Designing a nanobody against the Microvirga copper chaperone PCu(A)C

This site on the copper chaperone PCu(A)C from Microvirga poses a problem of mixed chemistry. Its strands and loops place greasy leucines and valines beside serines, aspartates and exposed backbone. A binder has to cover the hydrophobic side chains without leaving buried polar groups short of partners.

Target sequence: MDRSWRSLRFVVVSALFLAAGIFSEEVWAEEDYRITNEVVLSDVRVPPAKAGGWTRITFLLENRSAERVSFGGIAVAHAGQSRIVASLGNGSTTILGSISVAPGEVLSVDGEVLWIEVDGLTEDLRPGEEVEANVSFGTAAIPISLTVEERNRVSN

Starting nanobody (VHH): EVQLVESGGGLVQAGGSLRLSCAASGFTFGTLFEYWYRQAPGKEREWVAAIILGGATYYADSVKGRFTISRDNSKNTVYLQMNSLKPEDTAVYYCNVNLLDYDYDLYKYWGQGTQVTVSS

Co-folded model of the target and the binder:
Amino acid sequence: MDRSWRSLRFVVVSALFLAAGIFSEEVWAEEDYRITNEVVLSDVRVPPAKAGGWTRITFLLENRSAERVSFGGIAVAHAGQSRIVASLGNGSTTILGSISVAPGEVLSVDGEVLWIEVDGLTEDLRPGEEVEANVSFGTAAIPISLTVEERNRVSN
Amino acid sequence: EVQLVESGGGLVQAGGSLRLSCAASGFTFGTLFEYWYRQAPGKEREWVAAIILGGATYYADSVKGRFTISRDNSKNTVYLQMNSLKPEDTAVYYCNVNLLDYDYDLYKYWGQGTQVTVSS
């Protein structure tokens, strides 16, 4: 039940409860970045990192359109480079120039077999801050602002 | 429950061809990373080929140009077309499928293996 001290929930999960209101938590958990009305990034996670370091961005990409889209990566401001990286199953990885996503499909970018590796950071990515980025589709680059994950607990 | 069954192995003379199949059942939706490995007697298992999301294919140097990995989504089957076979291709061939679902769970499945023997 009620863990008795129920509240606790207030304590543990509740950092958000206390800050804003419970309903908001569910909203917080799903950050949607609509690239167009038909292409949506959701559940985007940007772990914090220090200048001179690196991080790995993960997300879901849903292609709701009737056309195949060519996802070309996410470039982050104040970073030396970012790359789409995939595991090859033999302990090594490869860099992909793009990923083609068919109409109606969801691409899961999980951080273990597929991720965006961002390195050469010239500034810190601090928890809770917004960072400017561009998402590439074909020859287009679409600006978005990404929120860096809240601190801590993030160990990467 | 997802299961993988390899087939298509056998005995063939050097220079010949075989097509291996890896048929899957019990699948759910998600992103697939599919691989072929092989293991000759007394040796460690060796990665041979990968087909990852979007249909991109990758090959070990020892088979590049001779082997082709492909997928037929309508049959839920991955193939390894092996041409210009050499005695050193003799091994048990295993398919391996990694399924990354929409909740980021990664599931790994292995087939039981199929023997390929290439005689001189």
């Amino acid at each position: 039940m009620d863990r008795s001290w129920r509240s606790l929930r207030f304590v543990v999960v509740s950092a958000l409860f206390l800050a804003a209101g419970i309903f908001s938590e569910e909203v917080w958990a799903e950050e949607d970045y609509r690239i167009t009305n038909e292409v949506v990034l959701s559940d985007v996670r940007v772990p914090p990192a220090k200048a001179g370091g690196w991080t790995r961005i993960t997300f879901l990409l849903e292609n709701r359109s009737a056309e195949r889209v060519s996802f070309g990566g996410i470039a982050v401001a104040h970073a030396g480079q970012s790359r789409i990286v995939a595991s090859l199953g033999n302990g090594s990885t490869t860099i992909l120039g793009s990923i083609s996503v068919a109409p109606g499909e969801v691409l899961s970018v999980d951080g273990e077999v597929l991720w965006i590796e961002v390195d050469g950071l010239t500034e810190d990515l601090r928890p809770g801050e917004e960072v400017e980025a561009n998402v590439s589709f074909g020859t287009a680059a679409i600006p978005i602002s990404l929120t860096v994950e809240e601190r801590n607990r993030v160990s990467n | 429950e997802v299961q993988l069954v390899e087939s298509g192995g056998g005995l063939v003379q050097a220079g010949g061809s075989l097509r291996l199949s890896c048929a899957a059942s019990g699948f759910t939706f998600g992103t697939l990373f599919e691989y072929w490995y092989r293991q000759a007697p007394g040796k460690e298992r060796e990665w041979v080929a990968a087909i990852i999301l979007g249909g991109a294919t990758y090959y070990a140097d020892s088979v590049k140009g001779r082997f082709t990995i492909s997928r037929d989504n309508s049959k839920n089957t991955v193939y390894l077309q092996m041409n210009s076979l050499k005695p050193e291709d003799t091994a048990v061939y295993y398919c391996n499928v990694n399924l990354l679902d929409y909740d980021y769970d990664l599931y790994k499945y292995w087939g039981q293996g199929t023997q390929v023997t290439v005689s001189s």

All structures and binding effects here are computational predictions, not measurements. Residues are numbered sequentially along each chain, not by an antibody scheme. Each candidate carries mutations in the nanobody and is compared with the incumbent, the best design so far.

1. Tyr58Asn replaces a CDR2 ring that rests against target Leu88 and Thr94. In this variant, the binder's predicted hold on the target is much weaker. No reliable bound arrangement emerges, so new contacts cannot be read. A short polar amide probably covers the leucine poorly.

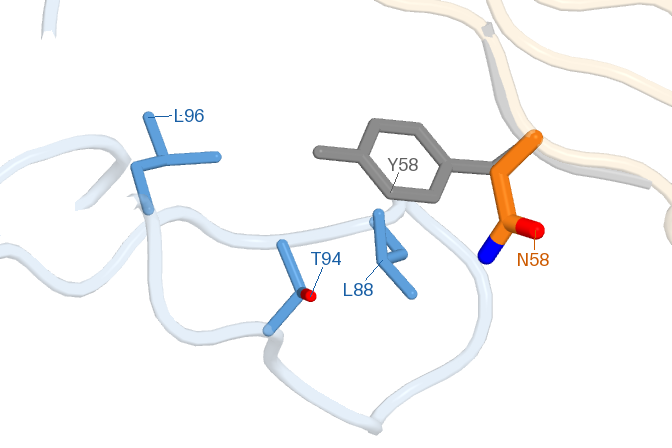
Tyr58Asn overlaid on the earlier pose near target Leu88, Thr94 and Leu96, with the old side chain gray, the new one orange and target residues blue. In every panel, a dashed line is a polar contact in that particular model; the text goes by what most predictions agree on, which may be fewer bonds.

2. Tyr58Trp puts a larger aromatic in place of the same ring over target Leu88 and Thr94. It leaves the modelled hold far looser than the incumbent's, and the binder's placement is uncertain. Aromatic character alone seems insufficient, perhaps because the fused rings are too bulky.

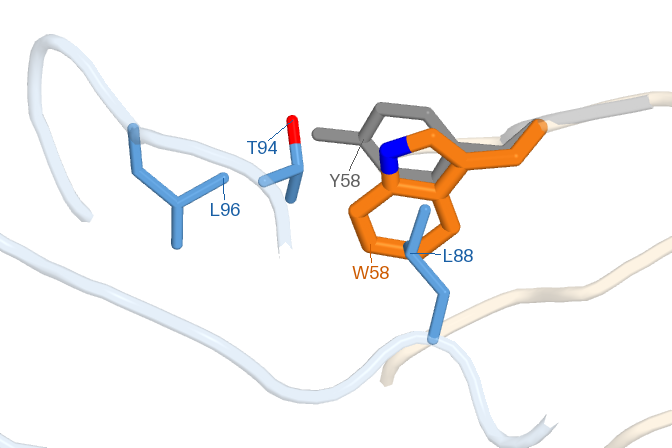
Tyr58Trp overlaid on the earlier pose, with target Leu88, Thr94 and Leu96.

3. Phe33His alters a CDR1 residue that lies against target Val113. The variant shows sharply reduced predicted binding, with no dependable docking. Histidine is smaller and more polar than phenylalanine, and a valine side chain offers its nitrogens no hydrogen bond, which may explain the loss.

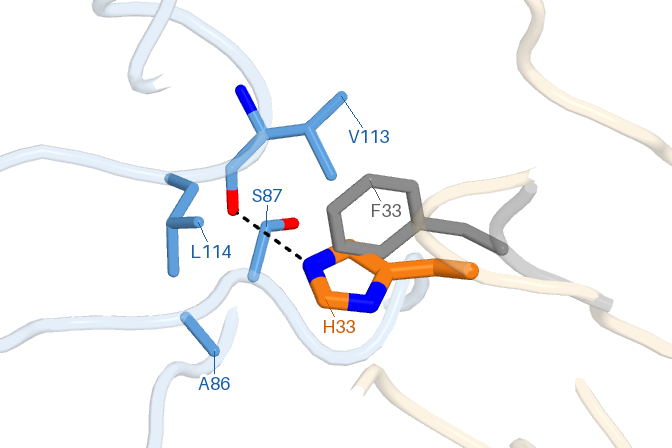
Phe33His beside target Ala86, Ser87, Val113 and Leu114.

4. Ile52Trp and Tyr104Phe come together. Ile52, in CDR2, only grazes target Ala86, Ser87 and Leu96, while Tyr104, in CDR3, hydrogen-bonds to target Asp43 and lies against it, Leu60 and Asp110. The pair is predicted to leave the binder gripping much less tightly, without a settled position. Added bulk at 52 or the missing hydroxyl at 104 could be responsible, and this candidate cannot separate them.

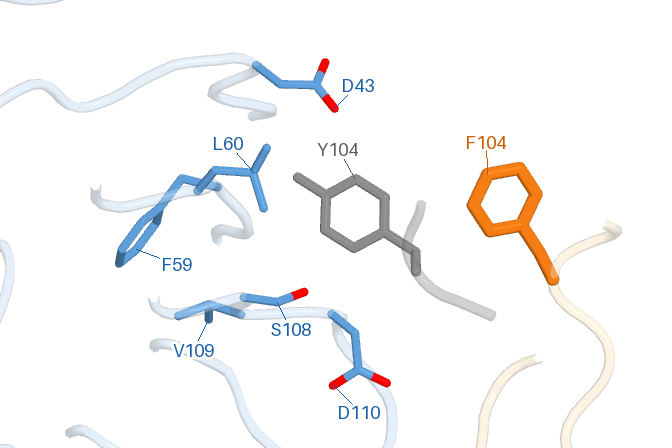
Tyr104Phe overlaid on the earlier pose, with target residues including Asp43, Leu60 and Asp110.

5. Tyr58Met exchanges the ring on target Leu88 and Thr94 for a flexible hydrophobic chain. The computed hold is much weaker, and the complex is poorly defined. Together with asparagine and tryptophan, this suggests that the spot needs a flat ring of a particular size, beyond mere greasiness.

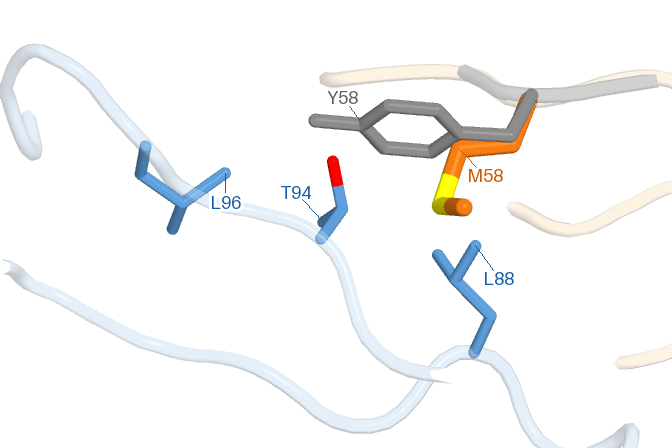
Tyr58Met overlaid on the earlier pose, with target Leu88, Thr94 and Leu96.

6. Ile52Val trims one carbon from the side chain that brushes target Ala86, Ser87 and Leu96. It leaves the predicted hold far looser, with no trustworthy geometry to inspect. Such light contacts do not explain so large an effect. The isoleucine might help shape CDR2 itself.

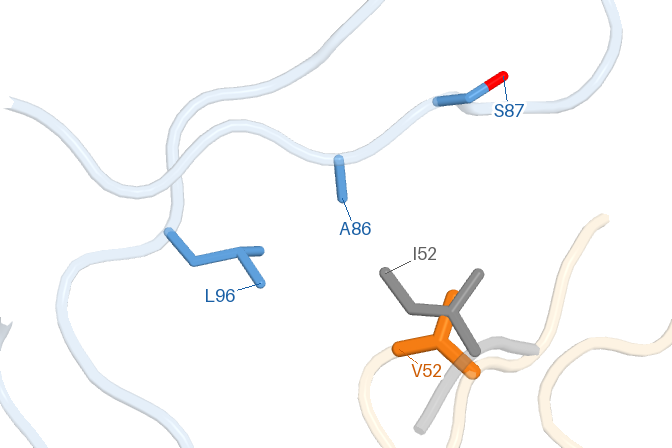
Ile52Val overlaid on the earlier pose, with target Ala86, Ser87 and Leu96.

7. Tyr35Arg swaps out a CDR1 ring that covers target Leu88 and Gly89. The variant shows greatly reduced modelled binding and no convincing placement. A flexible, charged side chain is probably a poor cover for this uncharged stretch of loop.

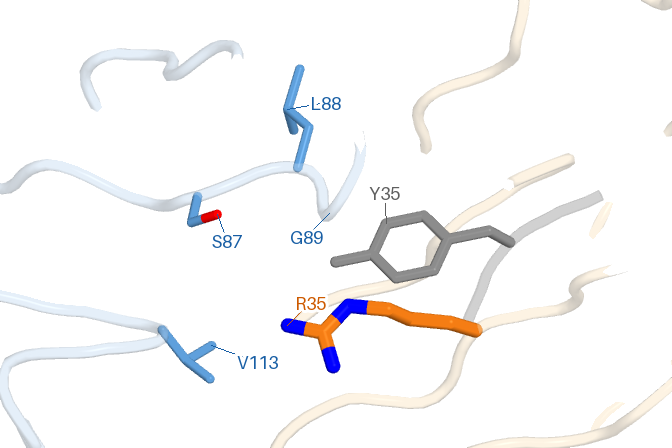
Tyr35Arg among target Ser87, Leu88, Gly89 and Val113.

8. Gly55Asp in CDR2 and Tyr107Phe in CDR3 change residues that have no consistent contact with the target. Together they are expected to make the binder hold more tightly, and this candidate becomes the incumbent. Neither new residue engages the target steadily, but the binder shifts. Its Thr31 reaches target Leu107, Phe33 meets target Ala86, and Tyr35 hydrogen-bonds to the backbone of target Ser87. Meanwhile its Leu100 leaves target Asp110, and Tyr104 loses both the bond to target Asp43 and the contact with target Leu60. The effect looks indirect, perhaps through loop shape, and neither mutation can be credited alone.

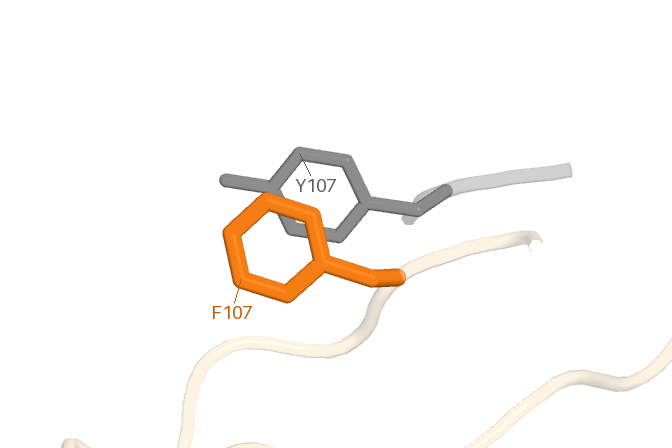
Tyr107Phe, with no target residue near enough to draw.

9. Tyr58Phe removes the hydroxyl from a residue that now hydrogen-bonds to target Thr94 as well as resting on it and Leu88. The predicted hold is stronger, and the mutation is carried forward. The ring keeps both packing partners without the hydrogen bond, and binder Leu53 gains contact with target Leu114. The six-membered ring, absent from asparagine and methionine and enlarged in tryptophan, appears to be what matters. The hydroxyl may not repay the cost of shedding its water.

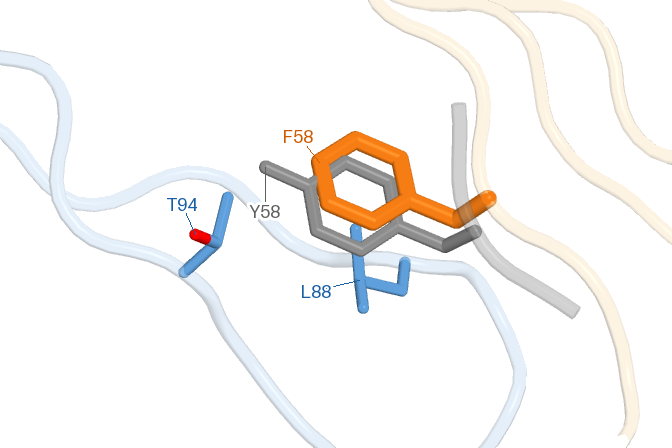
Tyr58Phe against target Leu88 and Thr94.

10. Tyr102Glu puts an acid in place of a CDR3 ring lying on target Leu60 and Val106. It leaves the computed hold much looser than the incumbent's. The glutamate finds no lasting partner and the binder moves: Phe33 leaves target Ala86, Asn98 leaves target Val113, and Leu100 loses its backbone hydrogen bond with target Ser108. A carboxylate is likely unable to replace a ring on this hydrophobic patch.

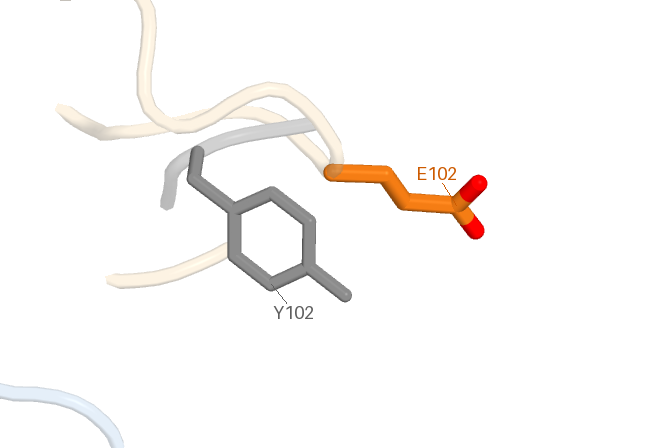
Tyr102Glu with the old binder overlaid on the new pose, and no target residue near enough to draw.

11. Leu53Phe enlarges a CDR2 side chain nestled among target Leu96, Ile99 and Leu114. The variant shows markedly reduced predicted binding. The phenylalanine keeps target Ile99 and meets Ser100, but loses both target leucines. A rigid ring apparently cannot settle where the branched chain does.

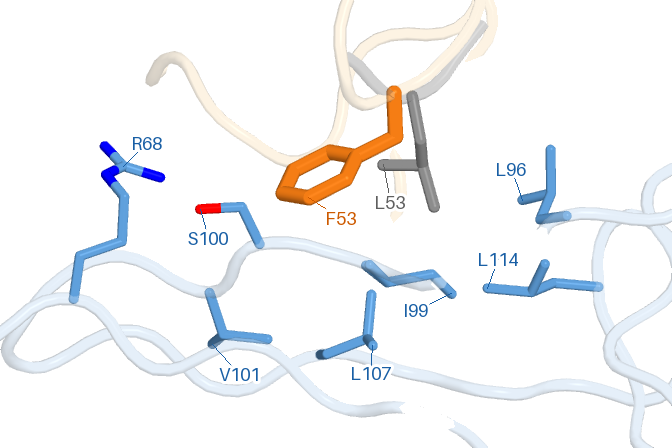
Leu53Phe with target residues including Leu96, Ile99, Ser100 and Leu114.

12. Asn98Trp replaces a small CDR3 amide that touches target Val113. The binder is predicted to bind more tightly, making this the new incumbent. The tryptophan keeps target Val113 and extends to Ser87 and Gly89, probably filling space that asparagine leaves open. As the binder shifts, its Thr31 hydrogen-bonds to the backbone of target Ser108, Trp47 leans on target Leu88, and Ile52 meets target Ala86. In exchange, its Phe33 leaves target Ala86, Leu53 leaves target Leu114, and Leu100 gives up the backbone bond with target Ser108.

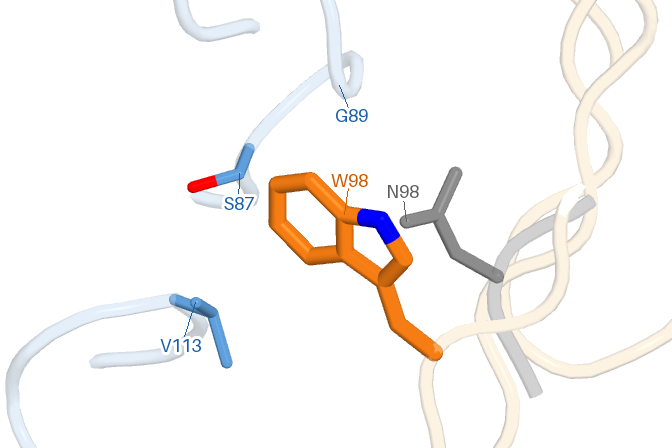
Asn98Trp beside target Ser87, Gly89 and Val113.

13. Ile52Val and Phe58Ile alter two CDR2 residues, the first touching target Ala86 and the second spanning target Leu88, Thr94 and Leu96. The modelled hold is far weaker, and no clear binding mode remains. Valine at 52 has already fared badly alone in the starting design, and isoleucine removes the ring at 58, so either or both could account for this.

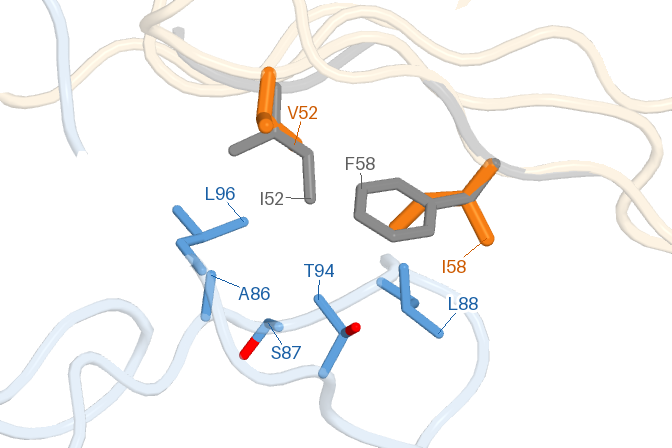
Ile52Val and Phe58Ile overlaid on the earlier pose, with target Ala86, Ser87, Leu88, Thr94 and Leu96.

14. Leu53Tyr changes a residue whose steady partner is now target Ile99. It leaves the predicted hold much looser. The tyrosine touches target Ile99, Val101 and Leu107 and hydrogen-bonds to target Glu105, so the contacts alone do not explain the result. As with phenylalanine, the ring may simply be the wrong shape.

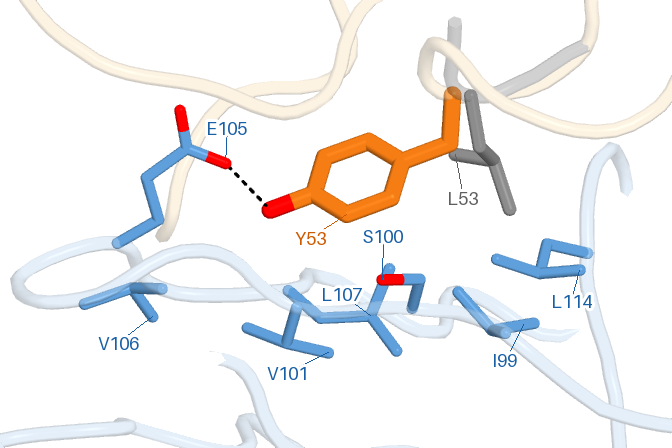
Leu53Tyr with target residues including Ile99, Val101, Glu105 and Leu107.

15. Leu100Ser shortens a CDR3 side chain lying across target Ser108 and Asp110. The variant shows reduced computed binding, though less drastically than the other losses. The serine hydrogen-bonds to target Asp110 but no longer covers Ser108. Binder Tyr102 gains target Leu60, and Tyr104 rests on target Asp43 and bonds to its backbone. However, binder Trp47, Ile52 and Phe58 lose their packing against target Leu88, Ala86 and Leu96, respectively. The new polar contacts seem not to make up for the lost hydrophobic cover.

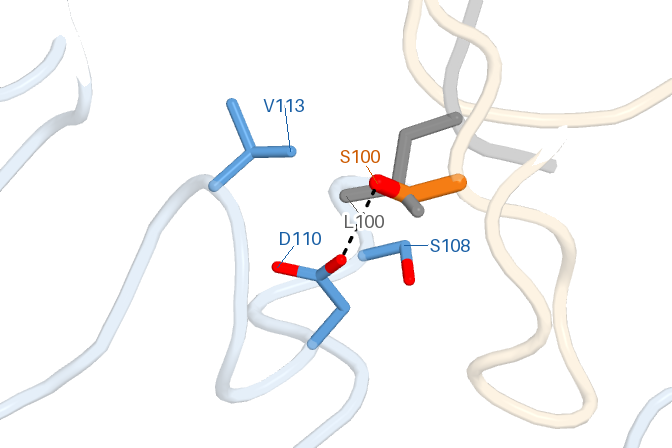
Leu100Ser near target Ser108, Asp110 and Val113.

16. Leu53Gln puts a polar amide in place of the leucine on target Ile99. It is expected to leave the binder holding far less tightly, and the docking becomes unreliable. Since both aromatics also lose, this position probably needs a side chain that is compact as well as nonpolar.

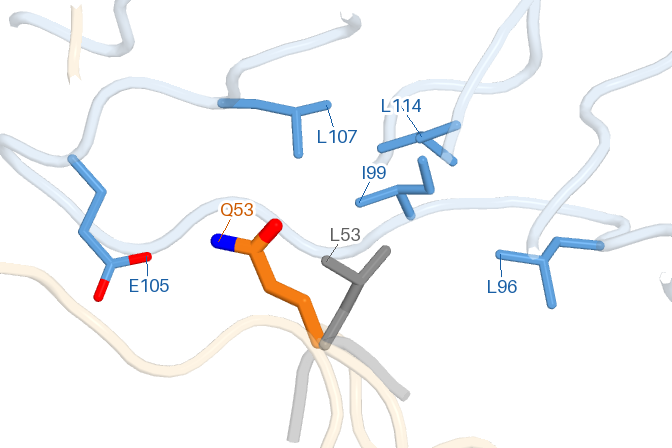
Leu53Gln overlaid on the earlier pose, with target residues including Leu96, Ile99 and Leu114.

The best design overall is candidate 12, which carries Gly55Asp, Tyr58Phe, Asn98Trp and Tyr107Phe. Its predicted binding is far better than that of the starting nanobody, and its interface is modelled with confidence.

Final sequence: EVQLVESGGGLVQAGGSLRLSCAASGFTFGTLFEYWYRQAPGKEREWVAAIILGDATFYADSVKGRFTISRDNSKNTVYLQMNSLKPEDTAVYYCNVWLLDYDYDLFKYWGQGTQVTVSS

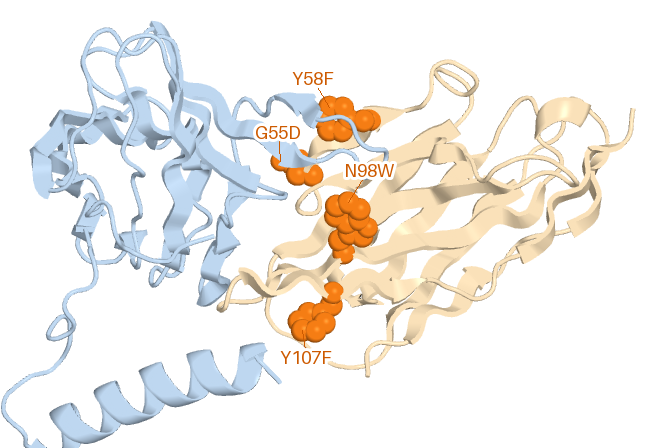
The final complex, with the target pale blue, the binder pale orange and the side chains that differ from the start as orange spheres.

The predictions favor a binder that surrounds the target stretch from Ser87 to Asn90 with aromatics. Binder Tyr35, Tyr37 and Trp47 hydrogen-bond to its backbone, Trp98 bridges it to target Val113, and Phe58 covers target Leu88, Thr94 and Leu96. Position 58 does best with a plain six-membered ring, and position 98 benefits from a large one.

Elsewhere, they favor keeping binder Phe33 on target Val113 and Leu114, and Tyr102 on target Val106. Branched aliphatic side chains suit binder positions 52, 53 and 100, facing target Ala86, Ile99 and the Ser108 and Asp110 pair, respectively. Binder Tyr104 bonds to target Asp43, though its role is never tested alone, and Asp55 and Phe107 are supported only as a pair.

The changes to avoid are polar or charged replacements for the hydrophobic contacts at binder positions 33, 35, 53, 58, 100 and 102, rings at 53, tryptophan or methionine at 58, and valine at 52. At this site, a well-fitted nonpolar surface is generally predicted to be worth more than an extra side-chain hydrogen bond.